User: The target is the transcriptional coactivator p15 (PC4) C-terminal domain-containing protein from Bryopsida.

Target sequence: MPKRKGNATNHSDEDEEGTNHNQKTISGDGDSVVAVELSRNRKVVVKKFKGKVFVDIREFFNKEGNELPGKKGISLPLDQWKMFQSHFTGIQELIQSLN

Starting minibinder: SRKARIRRYKREFQRLFNYIVQDEIENGGKYGIVPKSLAEEEEVRQNAVESLAALMGVSVEMMEELLEPDPEDQ

Structure prediction before any mutation:
Amino acid sequence: MPKRKGNATNHSDEDEEGTNHNQKTISGDGDSVVAVELSRNRKVVVKKFKGKVFVDIREFFNKEGNELPGKKGISLPLDQWKMFQSHFTGIQELIQSLN
Amino acid sequence: SRKARIRRYKREFQRLFNYIVQDEIENGGKYGIVPKSLAEEEEVRQNAVESLAALMGVSVEMMEELLEPDPEDQ
């Protein structure tokens, strides 16, 4: 029974991945952080899923003291967020041109 | 020129916005709800308009004007 059959090196990686208790879990959201409150019920939330970052702009509803995400929103993968950032100055010029 | 620059920025923003919306339609966002009708696709677009308008601190009406494919608005 070679100890390589246990392949503990590779197995320990999988075992660590199997721990689903992660300190990052929060009620209803898994791994997310509120970055900005835009209004009384709309927020920018940064969340991480499988190593990828998303920027979520979304309405939230208060239910029994818990804020829960609503259906109205858009979730931007990080690459889309970066594209939006790169256009930010141009968008501001567009806005000013409509004054 | 300034007018040409403004027109270029508008086209670039419209392209980016359409890309963002199309990606949400095709992938159902993080919540996996893929729209099944033109009305539901329009809801996805409207949600993006409202969200980006709030992010930028402008009215929905102004955001819609930025997104209209008018030849020369000003």

Expert: All structures and outcomes here are model-based predictions, untested by experiment.

User: Tyr19, in the binder's first helix, rests against target Gln80 and Met83. Is Y19F tolerated without loss of affinity?

Expert: Yes, predicted affinity is essentially unchanged. Phe19 meets the same residues, suggesting the hydroxyl adds little. The starting sequence remains the working design.

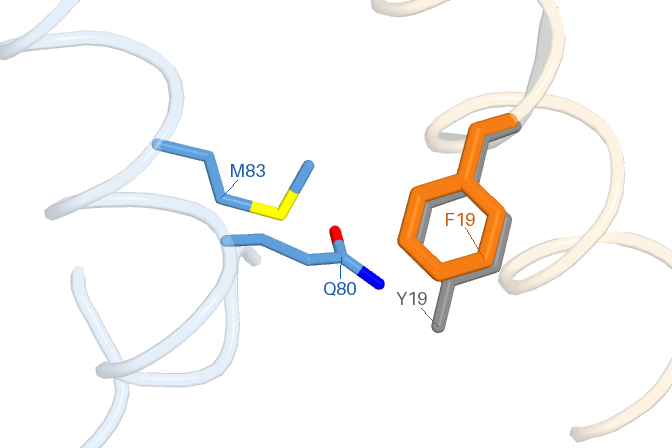
Y19F beside target Gln80 and Met83, with the old side chain gray, the new one orange and target residues blue. Here and below, any dashes link polar atoms that lie close in one sampled model; the text follows the consensus of the predictions, so the two can differ.

User: Binder Lys30 sits in a loop, touching target Lys47. Following K30M, how does binding compare?

Expert: It is predicted to bind better. Met30 still touches target Lys47, adds Phe54, Asp56 and Ser75, and makes a backbone hydrogen bond to Ser75. Binder Ser51 also gains contact with target Ile74. Removing a positive charge beside a target lysine probably lets the loop settle onto these strands. K30M joins the working design.

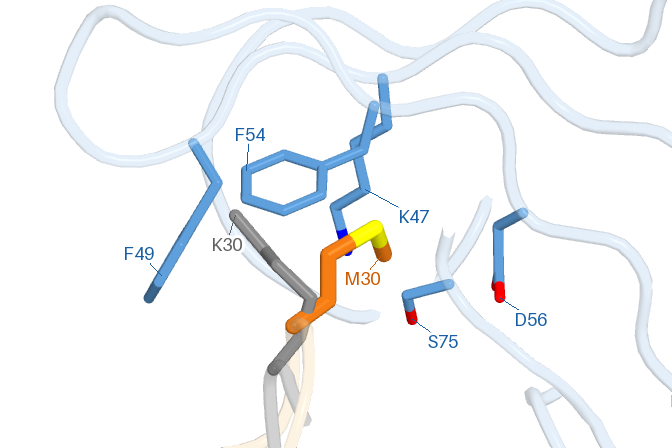
K30M with target Lys47, Phe49, Phe54, Asp56 and Ser75.

User: Phe13, in the binder's first helix, leans on target Ile91. Is F13G likely to make the binder stickier?

Expert: No, binding is expected to stay about the same. Gly13 has no lasting target contact, and the contacts don't explain why losing a whole ring costs so little. Phe13 stays.

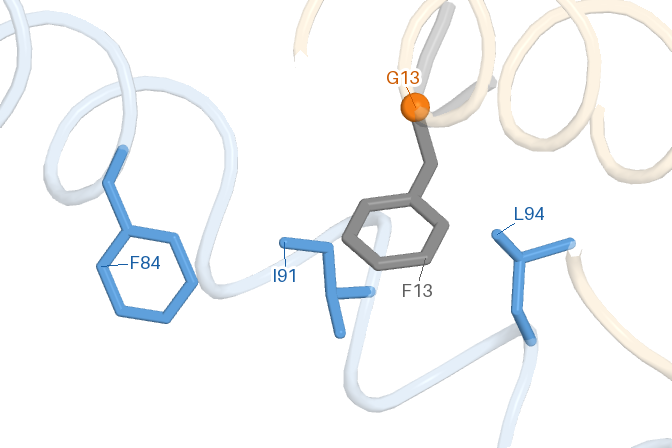
F13G with target Phe84, Ile91 and Leu94.

User: Binder Glu68 lies in a loop, without persistent target contact. Does affinity survive E68A?

Expert: Yes, computed affinity holds level. Ala68 doesn't engage the target either, so the charge here seems unimportant. The mutation is not kept.

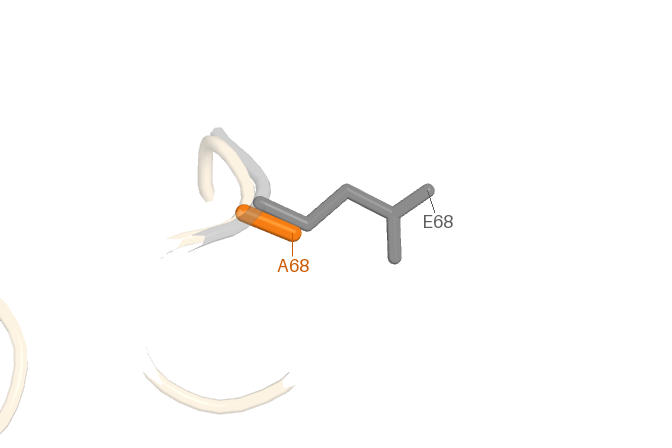
E68A, with no target residue close enough to draw.

User: Glu43, in the binder's second helix, grazes target Lys71. How does E43D compare with the working design?

Expert: It is predicted to bind comparably. The shorter Asp43 loses that contact, which was probably too marginal to matter. Glu43 stays.

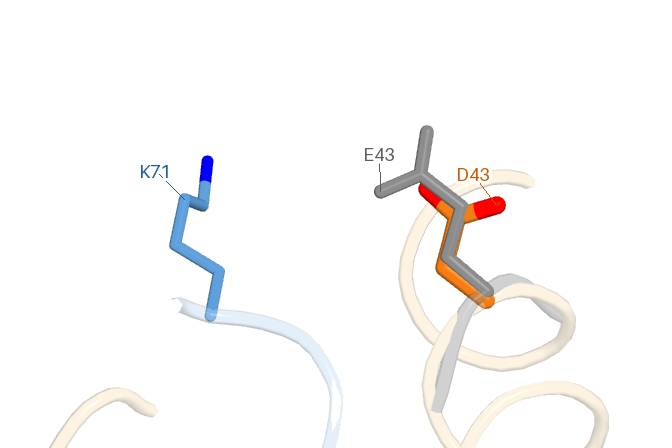
E43D near target Lys71.

User: Binder Ala54, on the same helix, just brushes target Leu38 and Arg42. Is A54E likely to be stickier?

Expert: No, predicted binding is much the same. Glu54 lies against both residues, hydrogen-bonds to target Ser39 and forms a salt bridge with Arg42, while binder Leu55 reaches target Leu38. However, binder Glu50 loses its own bridge to Arg42, and binder Ser51 leaves target Ile74. The gains and losses may cancel. Ala54 stays.

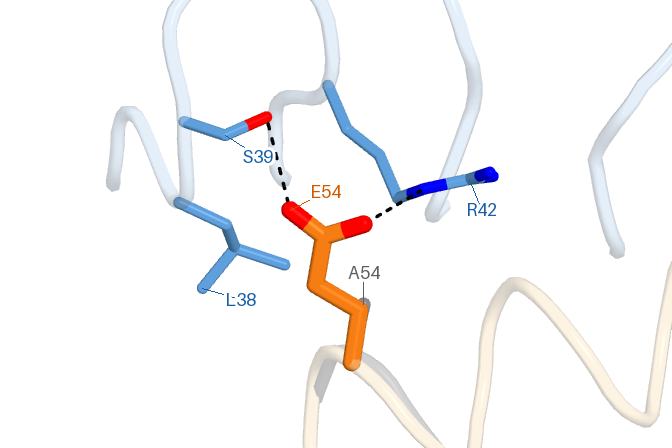
A54E with target Leu38, Ser39 and Arg42.

User: Ile20, in the binder's first helix, nestles against target Ile74, Leu76 and Gln80. Is I20F tolerated?

Expert: Yes, and predicted affinity even improves. Phe20 keeps target Leu76 and Gln80 and exchanges Ile74 for Phe84. Binder Ser51 and Met56 lose touch with target Ile74 and Ile91, respectively, but the ring plausibly fills this hydrophobic patch well enough to outweigh that. I20F joins K30M in the working design.

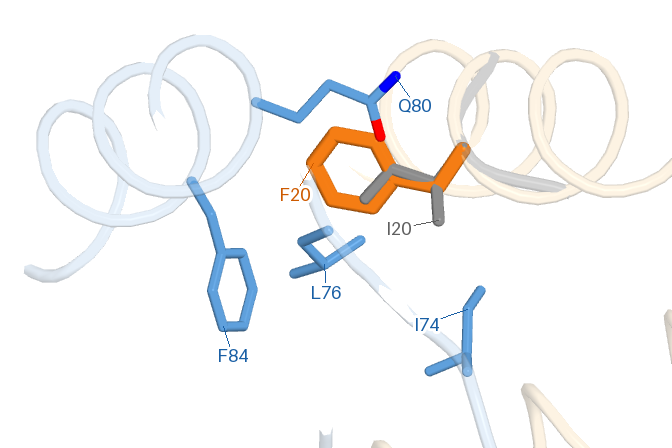
I20F with target Ile74, Leu76, Gln80 and Phe84.

User: The binder's loop residue Tyr31 hydrogen-bonds to target Asp56 and lies against Arg58 and Pro69. Following Y31R, how does binding compare?

Expert: It is comparable in the predictions. Arg31 only skims target Phe49. Binder Met30 gains Phe49 too, but loses target Asp56 and its backbone bond to Ser75. The contacts don't explain why these losses are tolerated. Tyr31 stays.

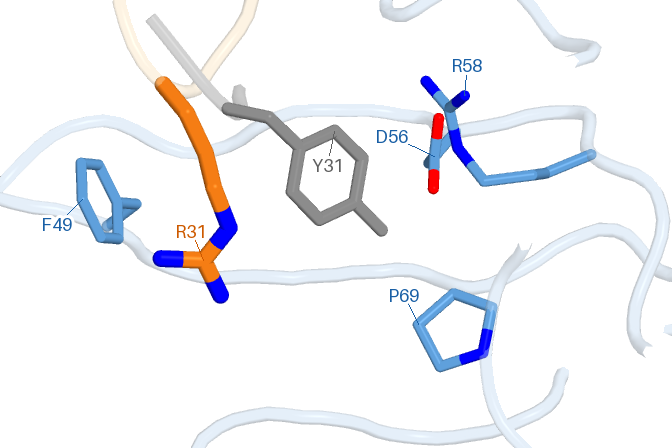
Y31R with target Phe49, Asp56, Arg58 and Pro69.

User: Binder Phe20 now touches target Leu76, Gln80 and Phe84. Would F20L make the binder stickier?

Expert: No, it is predicted to be less sticky. Leu20 keeps target Leu76 and Gln80 but misses Phe84. Binder Met56 regains target Ile91, while binder Leu52 and Leu55 lose target Ile74 and Ile57, respectively. Like isoleucine, leucine seems too small to span the patch. Phe20 stays.

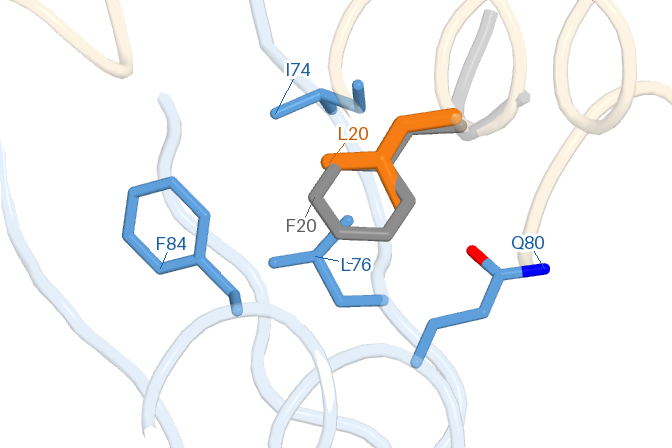
F20L with target Ile74, Leu76, Gln80 and Phe84.

User: Ile6, early in the binder's first helix, meets target Glu93 and Ser97. Is I6V tolerated without loss of affinity?

Expert: Yes, modelled affinity is about the same. Val6 retains only target Ser97, suggesting that its contact with Glu93 is dispensable. Ile6 stays.

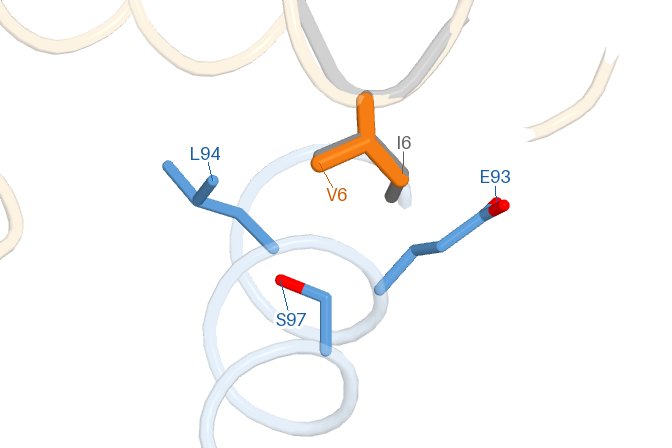
I6V with target Glu93, Leu94 and Ser97.

User: In the working design, binder Phe13 rests on target Ile91 and Leu94. How does the F13K candidate compare?

Expert: It is predicted to bind far worse. Lys13 touches target His87, Gly90, Ile91 and Leu94, with a hydrogen bond to His87. Elsewhere, binder Met56 gains target Ile91 and binder Ile6 loses target Glu93. Since glycine is tolerated here, the likely problem is burying a charge among hydrophobic residues, where it must shed water, rather than losing the ring. Phe13 stays.

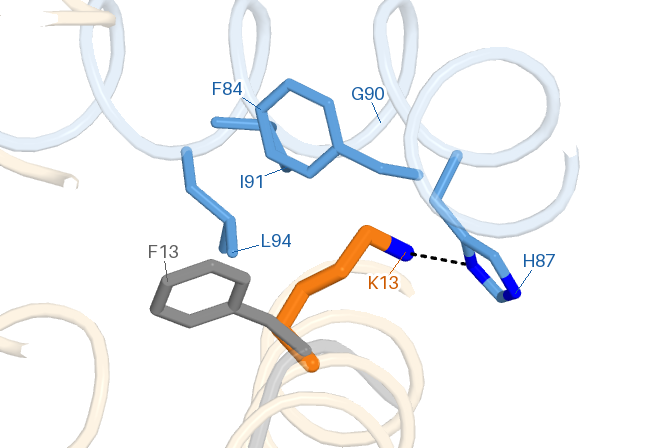
F13K with target Phe84, His87, Gly90, Ile91 and Leu94.

User: Val58, in the loop after the binder's second helix, touches target Ile95. Is V58Q likely to be stickier?

Expert: No, expected binding is unchanged. Gln58 still meets Ile95, although binder Phe13 loses target Leu94. Glutamine's carbon stem may stand in for valine. Val58 stays.

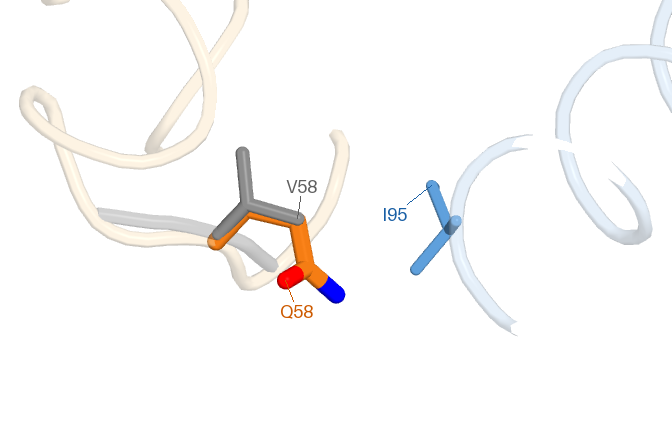
V58Q beside target Ile95.

User: Leu52, in the binder's second helix, sits against target Ile74. Can the binder take L52F without losing affinity?

Expert: Yes, with predicted affinity unchanged. Phe52 keeps target Ile74 and adds Leu76 and Phe84. Binder Phe20 already contacts both, which may leave little to gain. Leu52 stays.

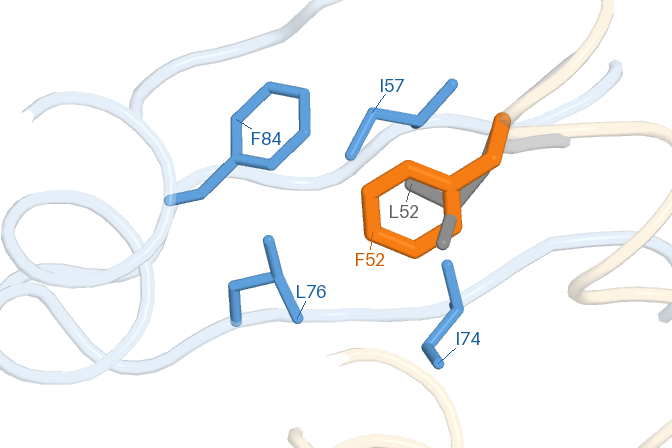
L52F with target Ile57, Ile74, Leu76 and Phe84.

User: Glu65, in the binder's third helix, lies against target Leu98. Following E65A, how does binding compare?

Expert: Computed binding is comparable. Ala65 no longer reaches the target, so this contact appears to contribute little. Glu65 stays.

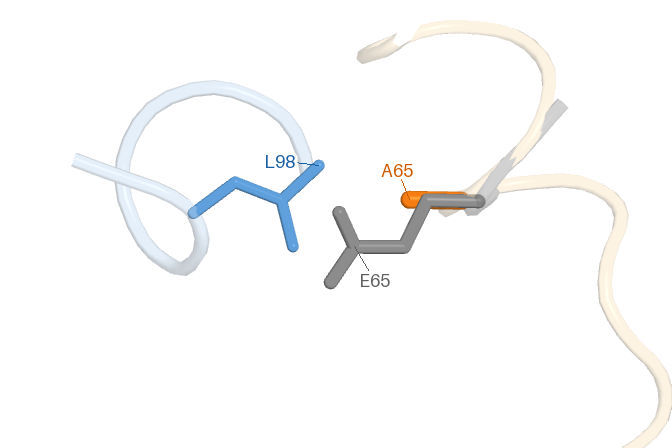
E65A near target Leu98.

User: Binder Phe20 lies against target Leu76, Gln80 and Phe84. Is F20Y likely to make the binder stickier?

Expert: No, it is predicted to be far less sticky. Tyr20 keeps those neighbours and hydrogen-bonds to the backbone of Gln80. However, binder Asp23 loses its hydrogen bond to Gln80, and binder Phe13 and Tyr19 lose target Leu94 and Met83, respectively. Binder Glu12 gains target His87, and binder Met56 gains target Ile91. Fitting a polar hydroxyl into this snug site probably disturbs the first helix's seating. Phe20 stays.

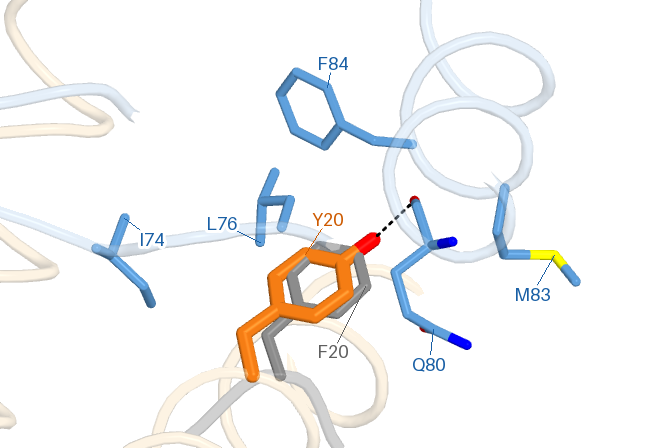
F20Y with target Ile74, Leu76, Gln80, Met83 and Phe84.

User: Ala48, in the binder's second helix, touches target Ile74. Is A48S tolerated?

Expert: Yes, expected affinity is about the same. Ser48 keeps that contact, probably because it is similarly small, though binder Ser51 loses its hydrogen bond to the backbone of target Ile57. Ala48 stays.

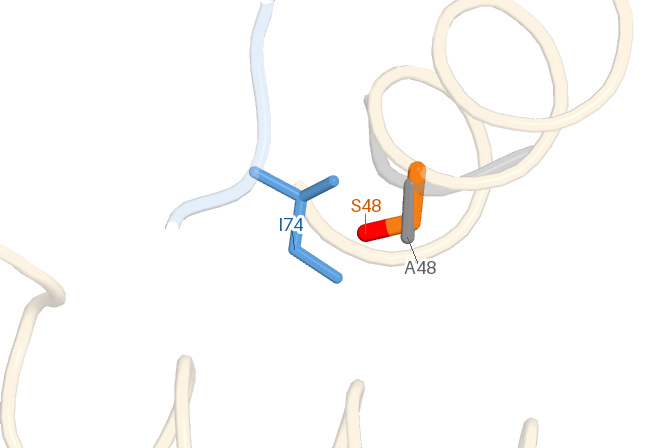
A48S beside target Ile74.

User: Binder Met30 contacts target Lys47, Phe54, Asp56 and Ser75, with a backbone bond to Ser75. How does M30T compare with the working design?

Expert: It is predicted to bind comparably. Thr30 hydrogen-bonds to target Lys47 and Ser75 and also touches Phe49 and Phe54, while binder Tyr31 loses its bond to target Asp56. This supports the idea that being uncharged matters more here than being methionine. Met30 stays.

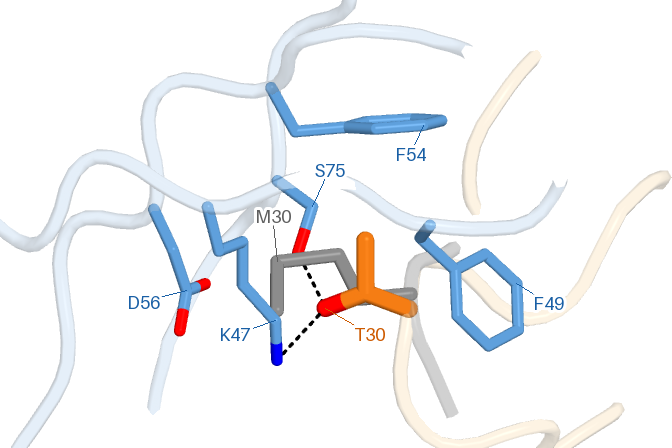
M30T with target Lys47, Phe49, Phe54, Asp56 and Ser75.

User: Binder Ala54 makes only glancing contact with target Leu38 and Arg42. Would A54I be stickier?

Expert: No, this candidate is predicted to be less sticky. Ile54 presses against both residues, but binder Leu52 loses target Ile74. Binder Glu50 also moves away from the like-charged target Glu59. Since flexible glutamate fits at position 54, isoleucine's branching near the backbone may be what unsettles the helix. Ala54 stays.

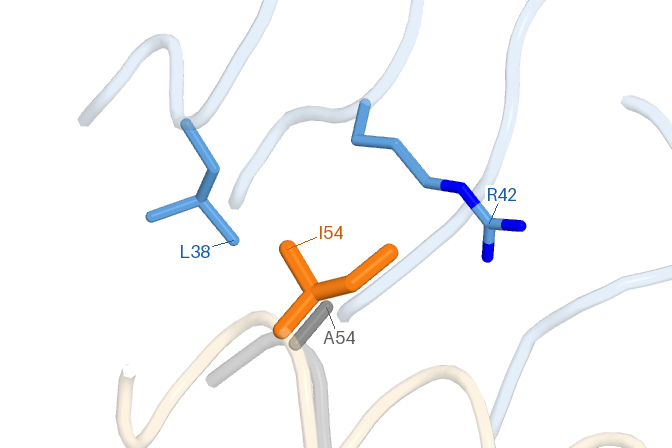
A54I with target Leu38 and Arg42.

User: Binder Glu65 touches target Leu98. Is E65L tolerated without loss of affinity?

Expert: Yes, predicted affinity holds steady. Leu65 only grazes Leu98, so this position seems poorly placed to add hydrophobic contact. Glu65 stays.

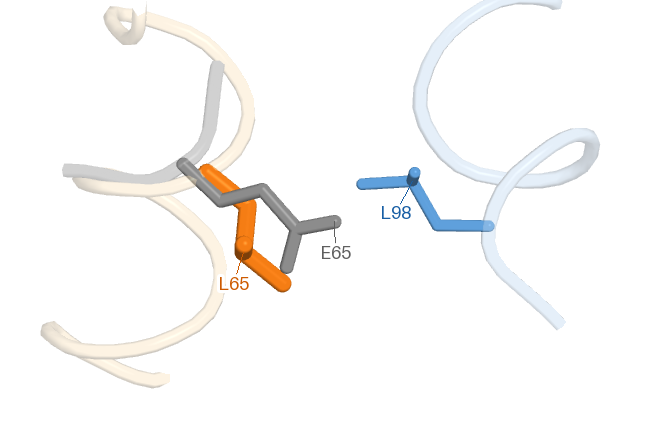
E65L near target Leu98.

User: Which design is best overall?

Expert: The working design with K30M and I20F, which is predicted to bind far better than the start and has a confidently modelled interface.

Its sequence: SRKARIRRYKREFQRLFNYFVQDEIENGGMYGIVPKSLAEEEEVRQNAVESLAALMGVSVEMMEELLEPDPEDQ

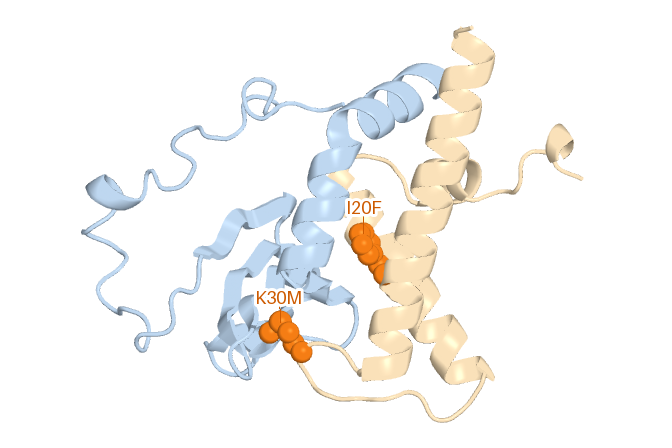
The final complex, with the target pale blue, the binder pale orange and the side chains changed by K30M and I20F as orange spheres.

User: What does this target want from a binder?

Expert: The predictions favor hydrophobic cover from target Ile74 and Leu76 across Phe84 to Ile91 and Leu94. Binder position 20 is the most selective of those varied: phenylalanine beats isoleucine and leucine, and tyrosine does far worse. Binder Phe13 and Leu52 lie on this surface too, but tolerate a change of size. Binder Tyr9, Leu16, Leu55, Met56 and Leu66 extend the cover, flanked by salt bridges from binder Arg5 to target Glu93 and binder Glu50 to target Arg42, though no candidate mutates these.

At binder position 30, the predictions favor an uncharged residue, such as methionine or threonine, beside target Lys47. At position 54, alanine or glutamate serves. They argue against lysine at 13 or 30, a ring hydroxyl at 20 and isoleucine at 54. Extra contacts or hydrogen bonds alone do not ensure better predicted binding, especially when they bring a charged or polar group onto the hydrophobic surface.